Q: The target is an AcrR family transcriptional regulator from Bifidobacterium, and its site is mostly helical, mixing hydrophobic and polar residues.

Target sequence: MDDQQLDALHKIRVILRYSLTDAGHAKVTRAVEPSLDDPMTFSANMRFWREQLPQMWLQLIDEGAADGSIVTQYPREASQLLALLLNYWLLPHFYPASKAECRHRVQCLATMMEAIGVPLFDDELVELMVNSAIVACESDK

Starting antibody Fv: VH: QVKLQQSGAEFVKAGASVKLSCKTSGYTRTDDVIHWVKQSPGQGLEWIGEIYIDNGYTNYNQKFKGKATLTVDKSSSTAYMHLNSLTSEDSAVYYCTSGPFEFNSWGQGTTVTVSS VL: DIELTQSPLSLPVSLGDQASISCTSSQSFSYTRFFPFLHWYLQKPGQSPKLLIYTVIIRASGVPDRFSGSGSGTDFTLKISRVEAADLGIYFCSQHQGSTVTFGGGTKLEIK

Modelled complex:
């Protein structure tokens, strides 16, 4: 029986695809989004995105360095940017966007991360993000 | 890989205090946060709190505020948990563990037995 | 705080059986909007807990592929396709939300 082990880049993509396609996760994520207007809640989330979530990203990026799937001169900076951009900048509650604007942001994120050696967002993942309920990009108003 | 070595078993009387230690070795950046977990006989695991080795910042489970105090000695890479005013309900195995989003390294546990 | 409810509390099996363990969250907090921090641990008799599956679906290093995690919304499942003696012990789920961590009550996997 073969024990298949994904490399770190593909593990991250699997996790993101799960999160982007699970309707139950998306429903709960969207339901709690307005609570971020409360200053105490916002402060707690920002502390987590600044202090803890980048450590998860750094662990995964370091695994990618060890297995050769992620090669970057900026592992700490990439981890911090991923934590911030995915949880704050891509959140339409704070940065409202049409679907076209959302696509540009996701493509921009994908391009930036590839440029620093973290080619996480392939074309399939970009499409999932743009069409996901989690990113919740709105039609033009 | 981070290794966590905990201090030995404690047998104490109700009303006393204990100070447990957790020495870290084998660094990665993901091991700069130490968590403490209580396991009572016949009960599950309860998260007590966390401490950052580099700056001593702490967060506590509300249930354990006033019961537990977390400190760190950065020079020796040792985290400490002080438990005060012990009762029989504090009799448990106490683990330290590391990881900012999952607990991938665990100490061997320290058994605390509180007698009336 | 998030409450995690595991079921069953005890799961008697014969070796080679399939096993399924449930973990239900009272709510999912979106501090990690793209990474649900729902994890599984195995505590074998006389040992510390060890990480088994993280982020609902990813096996930790060295964990055999007969272990799989799944979930949707607030309902999560750990499956073991063929139970071996080394799999016996207590299984815990956990959820990390902001600065707090919650564990499920545990499921003891034991021989019938």
């Amino acid at each position: 029986m073969d024990d298949q082990q994904l490399d770190a880049l593909h593990k991250i993509r699997v996790i993101l695809r799960y999160s982007l396609t699970d309707a139950g996760h998306a429903k709960v994520t969207r339901a709690v989004e307005p609570s971020l207007d409360d200053p105490m809640t916002f402060s707690a989330n920002m502390r987590f995105w600044r202090e803890q979530l980048p450590q998860m990203w750094l662990q995964l990026i370091d695994e990618g360095a060890a297995d050769g799937s992620i090669v970057t001169q900026y592992p700490r900076e990439a981890s911090q940017l991923l934590a911030l951009l995915l949880n704050y900048w891509l959140l339409p509650h704070f940065y409202p966007a049409s679907k076209a604007e959302c696509r540009h942001r996701v493509q921009c994120l994908a391009t930036m991360m590839e440029a620093i050696g973290v080619p996480l967002f392939d074309d399939e993942l970009v499409e999932l993000m743009v069409n996901s309920a989690i990113v919740a990009c709105e039609s033009d108003k | 890989q981070v290794k966590l070595q905990q201090s030995g078993a404690e047998f104490v009387k109700a009303g006393a205090s204990v100070k447990l230690s957790c020495k870290t070795s084998g660094y990665t950046r993901t091991d700069d946060v130490i968590h403490w977990v209580k396991q009572s006989p016949g009960q599950g695991l309860e998260w007590i709190g966390e401490i950052y080795i580099d700056n001593g910042y702490t967060n506590y489970n509300q249930k354990f505020k006033g019961k537990a105090t977390l400190t760190v000695d950065k020079s020796s890479s040792t985290a400490y948990m002080h438990l005060n005013s012990l009762t029989s309900e504090d009799s448990a195995v106490y683990y330290c563990t590391s990881g900012p989003f999952e607990f991938n390294s665990w100490g061997q546990g320290t058994t605390v037995t509180v007698s009336s | 705080d998030i409450e995690l409810t595991q079921s069953p509390l005890s799961l008697p099996v014969s070796l080679g059986d399939q096993a399924s363990i449930s973990c239900t969250s009272s709510q999912s907090f979106s501090y990690t909007r793209f990474f649900p921090f729902l994890h599984w641990y195995l505590q074998k008799p006389g040992q510390s807990p060890k990480l088994l599956i993280y982020t609902v679906i990813i096996r930790a290093s060295g964990v055999p592929d007969r272990f799989s995690g799944s979930g949707s919304g607030t309902d999560f499942t750990l499956k073991i396709s063929r139970v071996e003696a080394a799999d016996l012990g207590i299984y815990f789920c956990s959820q990390h939300q902001g600065s707090t961590v919650t564990f499920g009550g545990g499921t003891k996997l034991e021989i019938k």

How are mutants compared?

A: Each faces the incumbent, the best design so far. Structures, like all gains and losses in binding, are computed rather than measured. H: and L: mark the antibody's heavy and light chains, and target residues have no prefix. Numbering is sequential along each chain.

Q: What does H:R29→H/L:Y31→F/L:R59→S do?

A: Predicted affinity is lower. In CDR-H1, histidine gives up arginine's salt bridge to D62 and packing on L58, perhaps with too little in return. L:F31 keeps tyrosine's contacts, and L:S59 loses only a brush with Q4.

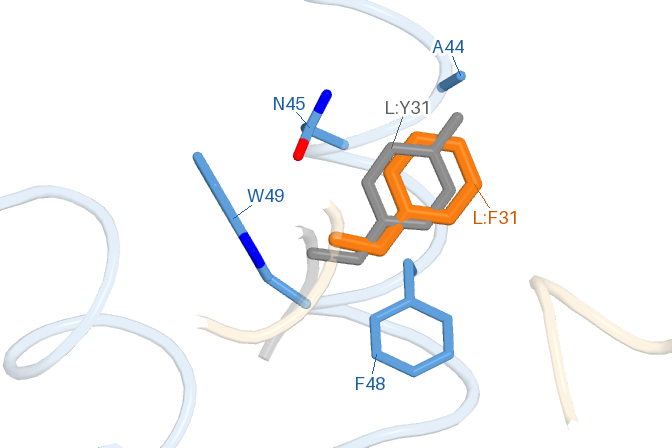
L:Y31→F near N45, F48 and W49, with the old side chain gray, the new orange and target residues blue. Dashes in these pictures mark polar contacts in a single prediction; the description keeps to bonds found in a majority of the models.

Q: And H:Y57→L/H:P100→L/L:T32→N/L:F34→L?

A: It is predicted to bind far worse. Originally, L:F34 in CDR-L1 sits among hydrophobic residues including L20, L86 and I134, while H:Y57 hydrogen-bonds to R47. The mutant cannot be placed reliably, so the cause is unclear.

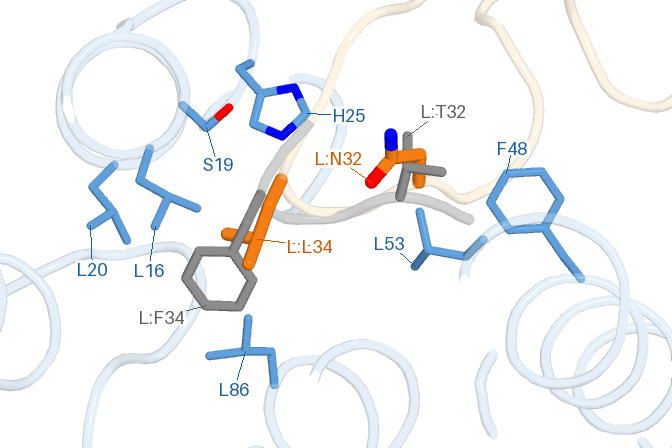
L:F34→L/L:T32→N with L20, F48, L53 and L86.

Q: What about L:S30→V/L:T32→S/L:F37→Y?

A: The calculation disfavors it. Within CDR-L1, valine loses T29, the smaller serine loses F48, and tyrosine loses M56. These contacts do not single out a culprit.

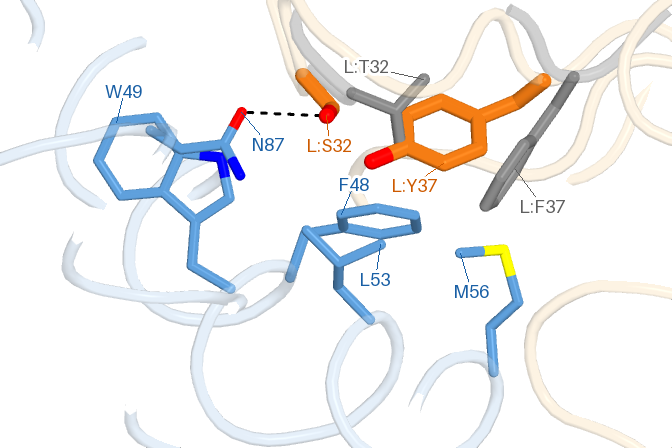
L:F37→Y/L:T32→S beside F48, L53 and M56.

Q: How does L:R33→P/L:F35→I/L:H96→F fare?

A: It is predicted to bind better and becomes the incumbent. Proline keeps the backbone hydrogen bond to H25, drops that to N87 and meets I134. Isoleucine covers less than phenylalanine but retains M56 and W57. In CDR-L3, L:F96 reaches F48, where histidine had no stable contact. New hydrophobic packing or a stiffer loop could contribute.

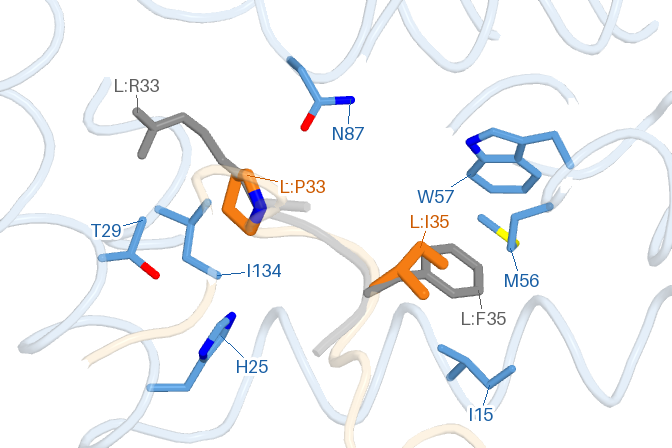
L:R33→P/L:F35→I with H25, M56, W57 and I134.

Q: What of H:E102→W/L:Y31→Q/L:F37→N?

A: Predicted affinity is higher, making this the incumbent. In CDR-H3, glutamate only hydrogen-bonded to Q59; tryptophan lies against M56, Q59 and L60, with a backbone bond to Q59. Its broad ring may outweigh the CDR-L1 losses: L:Q31 trades tyrosine's extensive packing for F48, and L:N37 leaves F48, L53 and M56.

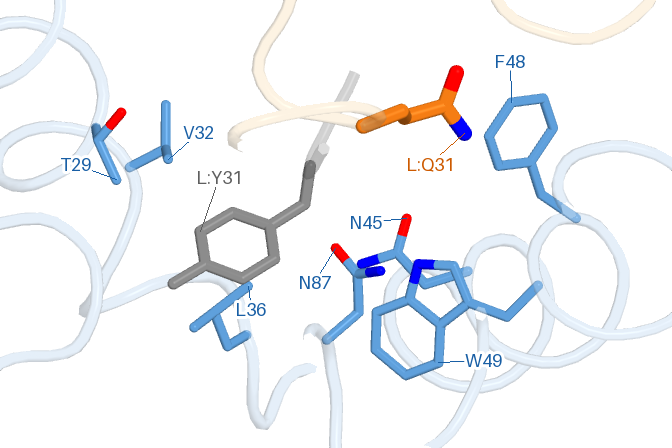
L:Y31→Q among V32, N45, F48 and W49.

Q: And L:F29→I/L:I35→L/L:Y54→F?

A: This is predicted to be very harmful. L:I29 loses H25, and L:L35 loses L60. Removing the hydroxyl of framework residue L:Y54 ends its hydrogen bond to E63, plausibly part of the cost.

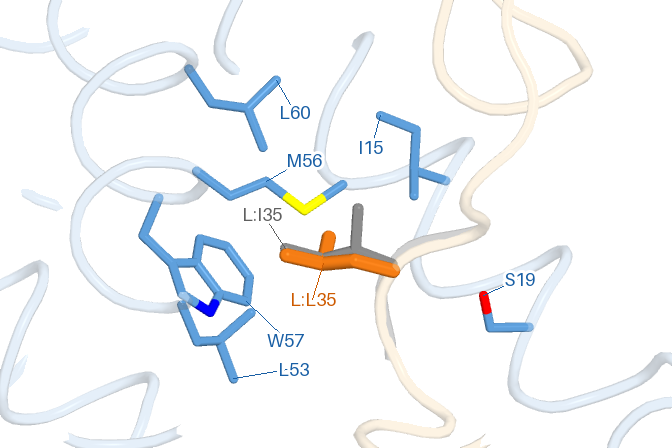
L:I35→L near M56, W57 and L60.

Q: What happens with H:F101→Y/L:S28→R/L:F34→G?

A: It is predicted to bind worse. Glycine preserves the backbone bond to S19 but vacates the hydrophobic cluster around L20, L86 and I134, a likely penalty. H:Y101 also loses F48, while L:R28 still rests on V28.

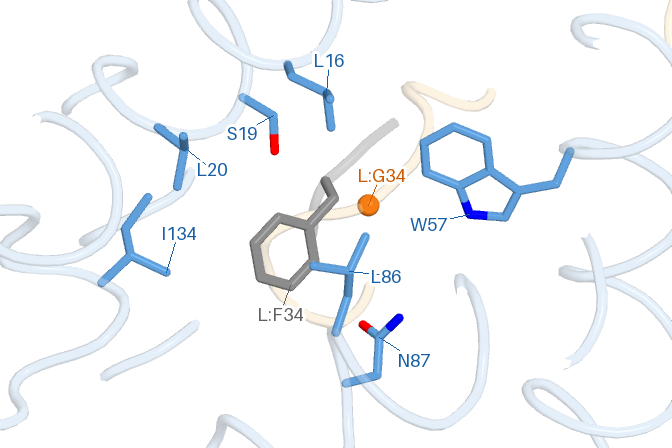
L:F34→G with S19, L20, L86 and I134.

Q: How about H:Y52→F/H:F101→A/L:T55→G/L:I57→R?

A: The calculation strongly disfavors it. Alanine retains M56 but cannot span F48, Q52 and Q55 as the ring did. In CDR-L2, glycine loses I15 and arginine loses V14. Closer packing of H:F52 on Q55 apparently cannot compensate.

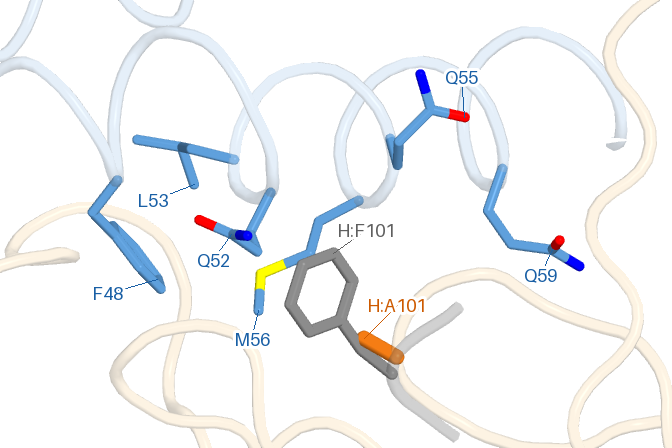
H:F101→A beside F48, Q52, Q55 and M56.

Q: And H:R29→Y/H:P100→R/L:S30→V/L:S99→N?

A: Together these are predicted to be helpful, and the mutant becomes the incumbent. H:R29 had come to lie near the similarly charged R76; tyrosine instead packs against A65 and P75 and hydrogen-bonds to the T72 backbone. H:R100 keeps proline's packing on Q55 and Q59, adds hydrogen bonds to both and reaches L58. Less repulsion and more polar pairing may explain the gain, since the light-chain replacements keep much the same contacts.

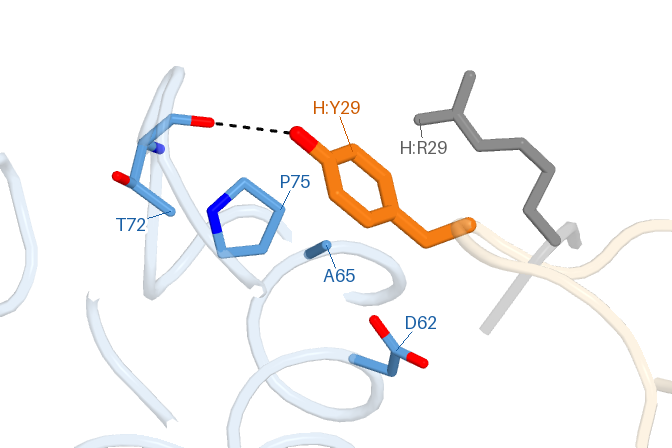
H:R29→Y near A65, T72 and P75, with the old binder overlaid on the new pose.

Q: What does H:T30→V/H:Y52→T/H:R100→Q/L:N99→D do?

A: It lowers predicted affinity. Valine lacks the hydroxyl to bond with D62, H:T52 in CDR-H2 no longer reaches Q55, and glutamine loses L58. Any of these could matter; L:D99 merely grazes Q52, as asparagine did.

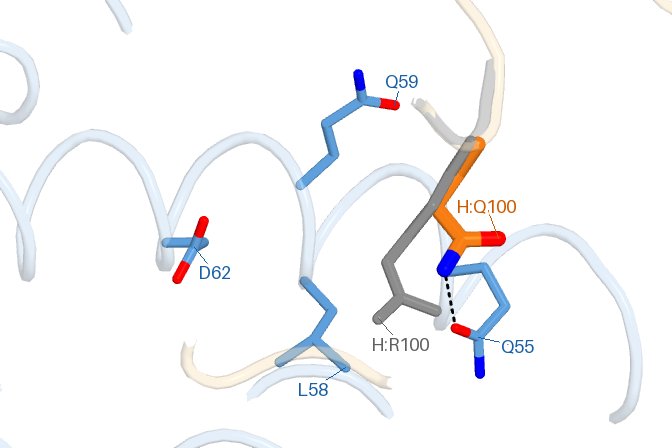
H:R100→Q with Q55, L58 and Q59.

Q: What about H:Y29→F/L:T32→S/L:T55→V?

A: It is predicted to be harmless but no improvement, so the incumbent stays. Phenylalanine keeps A65 while losing P75 and T72. Serine exchanges packing on F48 and M56 for a hydrogen bond to N87, and valine preserves contact with I15. Gains and losses may cancel.

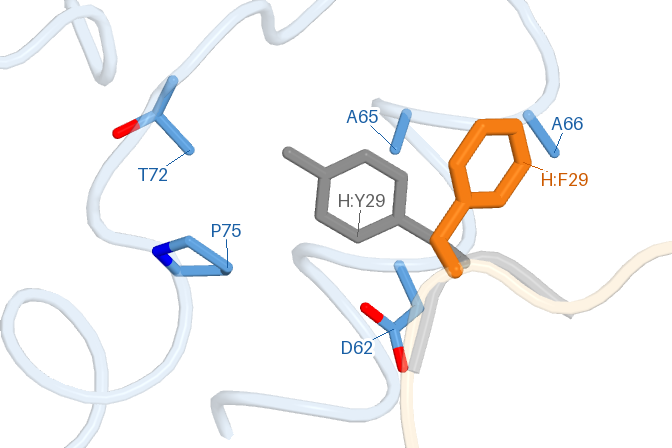
H:Y29→F beside A65, T72 and P75.

Q: And H:T30→L/H:F101→Y/L:S28→Y?

A: The calculation disfavors this mutant. Leucine forfeits the D62 hydrogen bond, and H:Y101 loses F48, Q52 and Q55, suggesting that an added hydroxyl fits poorly there. L:Y28 sits more closely on V28, apparently without making up the difference.

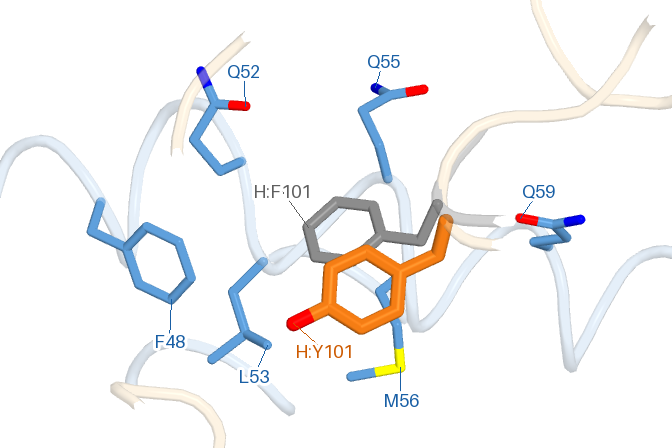
H:F101→Y among F48, Q52, Q55 and M56.

Q: How does H:R100→Q/L:I58→K/L:N99→H fare?

A: Predicted affinity is much lower. Lysine gains a salt bridge to E63 and histidine bonds to Q52, but lysine loses isoleucine's packing on V14, and glutamine loses L58 and Q59. H:T30 also releases D62. The new polar contacts seem worth less than those surrendered.

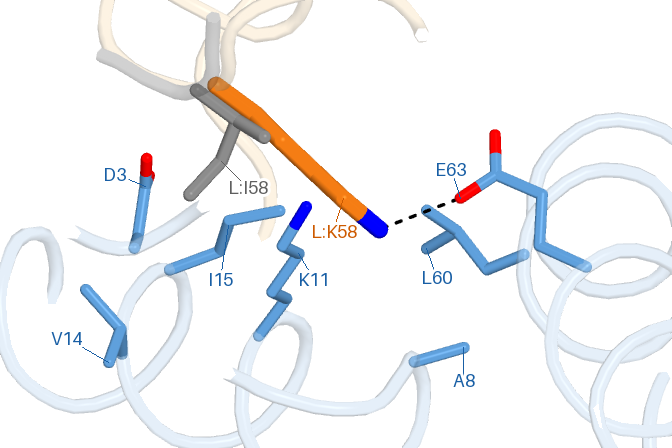
L:I58→K with K11, V14, I15 and E63.

Q: What of L:S28→G/L:F29→G/L:Y54→F/L:I57→T?

A: It is predicted to bind much worse. L:G29 loses the ring's contact with F48, L:F54 cannot hydrogen-bond to E63, and L:T57 keeps Y18 but loses V14. Adjacent glycines may also loosen CDR-L1.

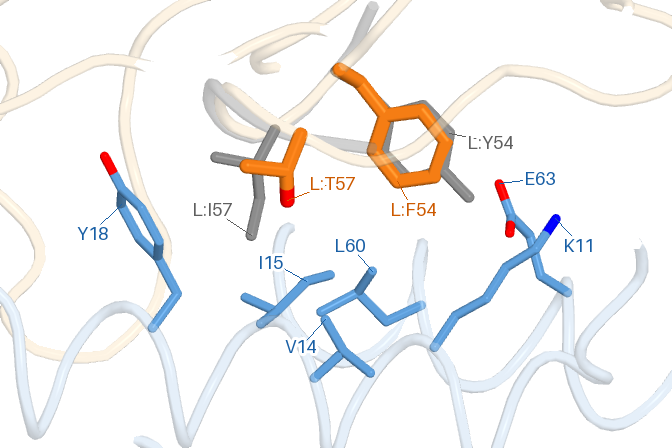
L:I57→T/L:Y54→F near V14, Y18 and E63.

Q: And L:T55→Y/L:I57→L/L:R59→M?

A: This CDR-L2 set is strongly disfavored by the calculation. Local contacts do not explain why: tyrosine adds M56 and L60, leucine retains V14 and Y18, and methionine stays peripheral. The bulky tyrosine might disturb the heavy chain, which loses contacts with F48, Q59 and D62.

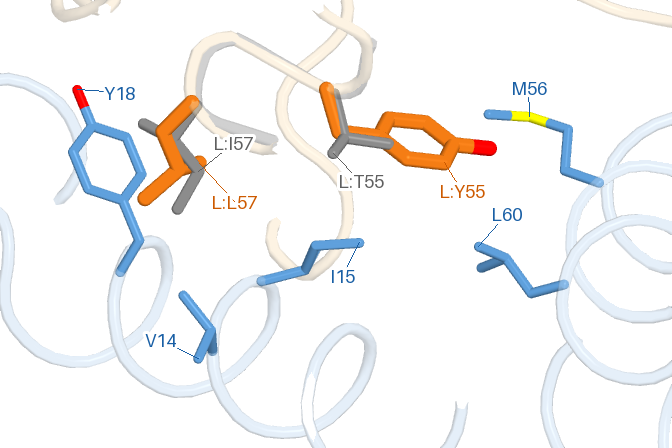
L:I57→L/L:T55→Y with V14, I15, Y18 and M56.

Q: What happens with H:F101→W/H:W102→M/L:I57→P?

A: Predicted affinity falls sharply. H:W101 trades F48, Q52 and Q55 for L60, methionine loses tryptophan's packing on M56 and L60, and proline loses V14. The size and placement of the CDR-H3 rings may both matter.

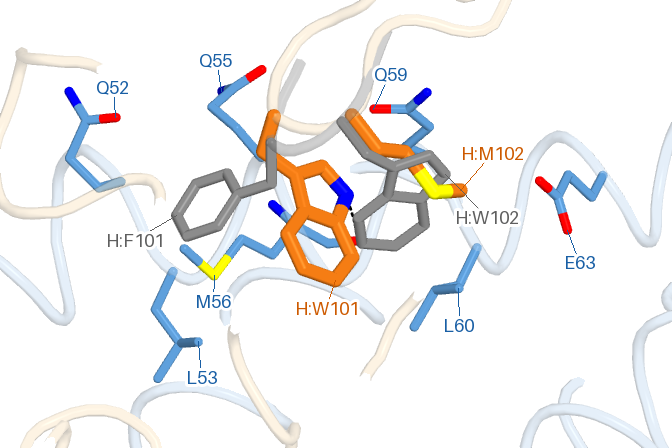
H:F101→W/H:W102→M beside Q55, M56, Q59 and L60.

Q: Which design is best overall?

A: The incumbent carrying H:R29→Y/H:P100→R/H:E102→W and L:S30→V/L:Y31→Q/L:R33→P/L:F35→I/L:F37→N/L:H96→F/L:S99→N. It is predicted to bind far better than the start, with a confidently modelled interface.

Its sequence: VH: QVKLQQSGAEFVKAGASVKLSCKTSGYTYTDDVIHWVKQSPGQGLEWIGEIYIDNGYTNYNQKFKGKATLTVDKSSSTAYMHLNSLTSEDSAVYYCTSGRFWFNSWGQGTTVTVSS VL: DIELTQSPLSLPVSLGDQASISCTSSQSFVQTPFIPNLHWYLQKPGQSPKLLIYTVIIRASGVPDRFSGSGSGTDFTLKISRVEAADLGIYFCSQFQGNTVTFGGGTKLEIK

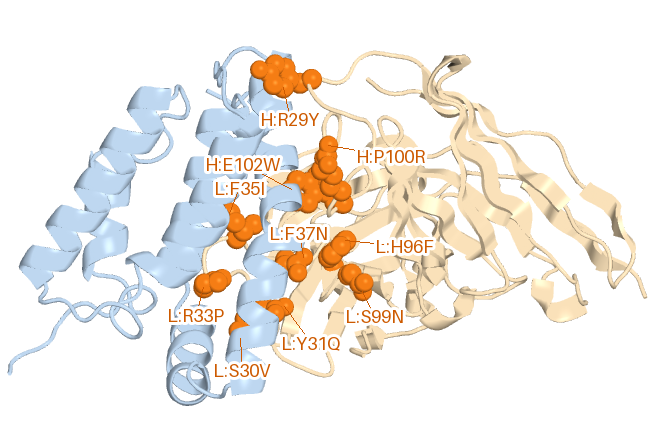
The final complex, with the target pale blue, the binder pale orange and side chains differing from the start as orange spheres.

Q: What does this target want from a binder?

A: Replacements come in groups, so individual preferences are inferences. In the light chain, the predictions favor an aromatic L:F34 among L20, L86 and I134, compact L:P33 and L:I35 beside it, and branched hydrophobics at L:I57 and L:I58 against V14. In CDR-H3, they favor phenylalanine at H:101 and tryptophan at H:102 around M56, with the long H:R100 spanning Q55 to Q59.

Around that packing, they favor hydroxyls pairing H:T30 with D62, H:Y52 with Q55 and L:Y54 with E63, plus tyrosine or phenylalanine at H:29. They disfavor sets that strip away the central rings, enlarge H:F101 or L:T55, put charge against V14, or remove the hydroxyls facing D62 and E63.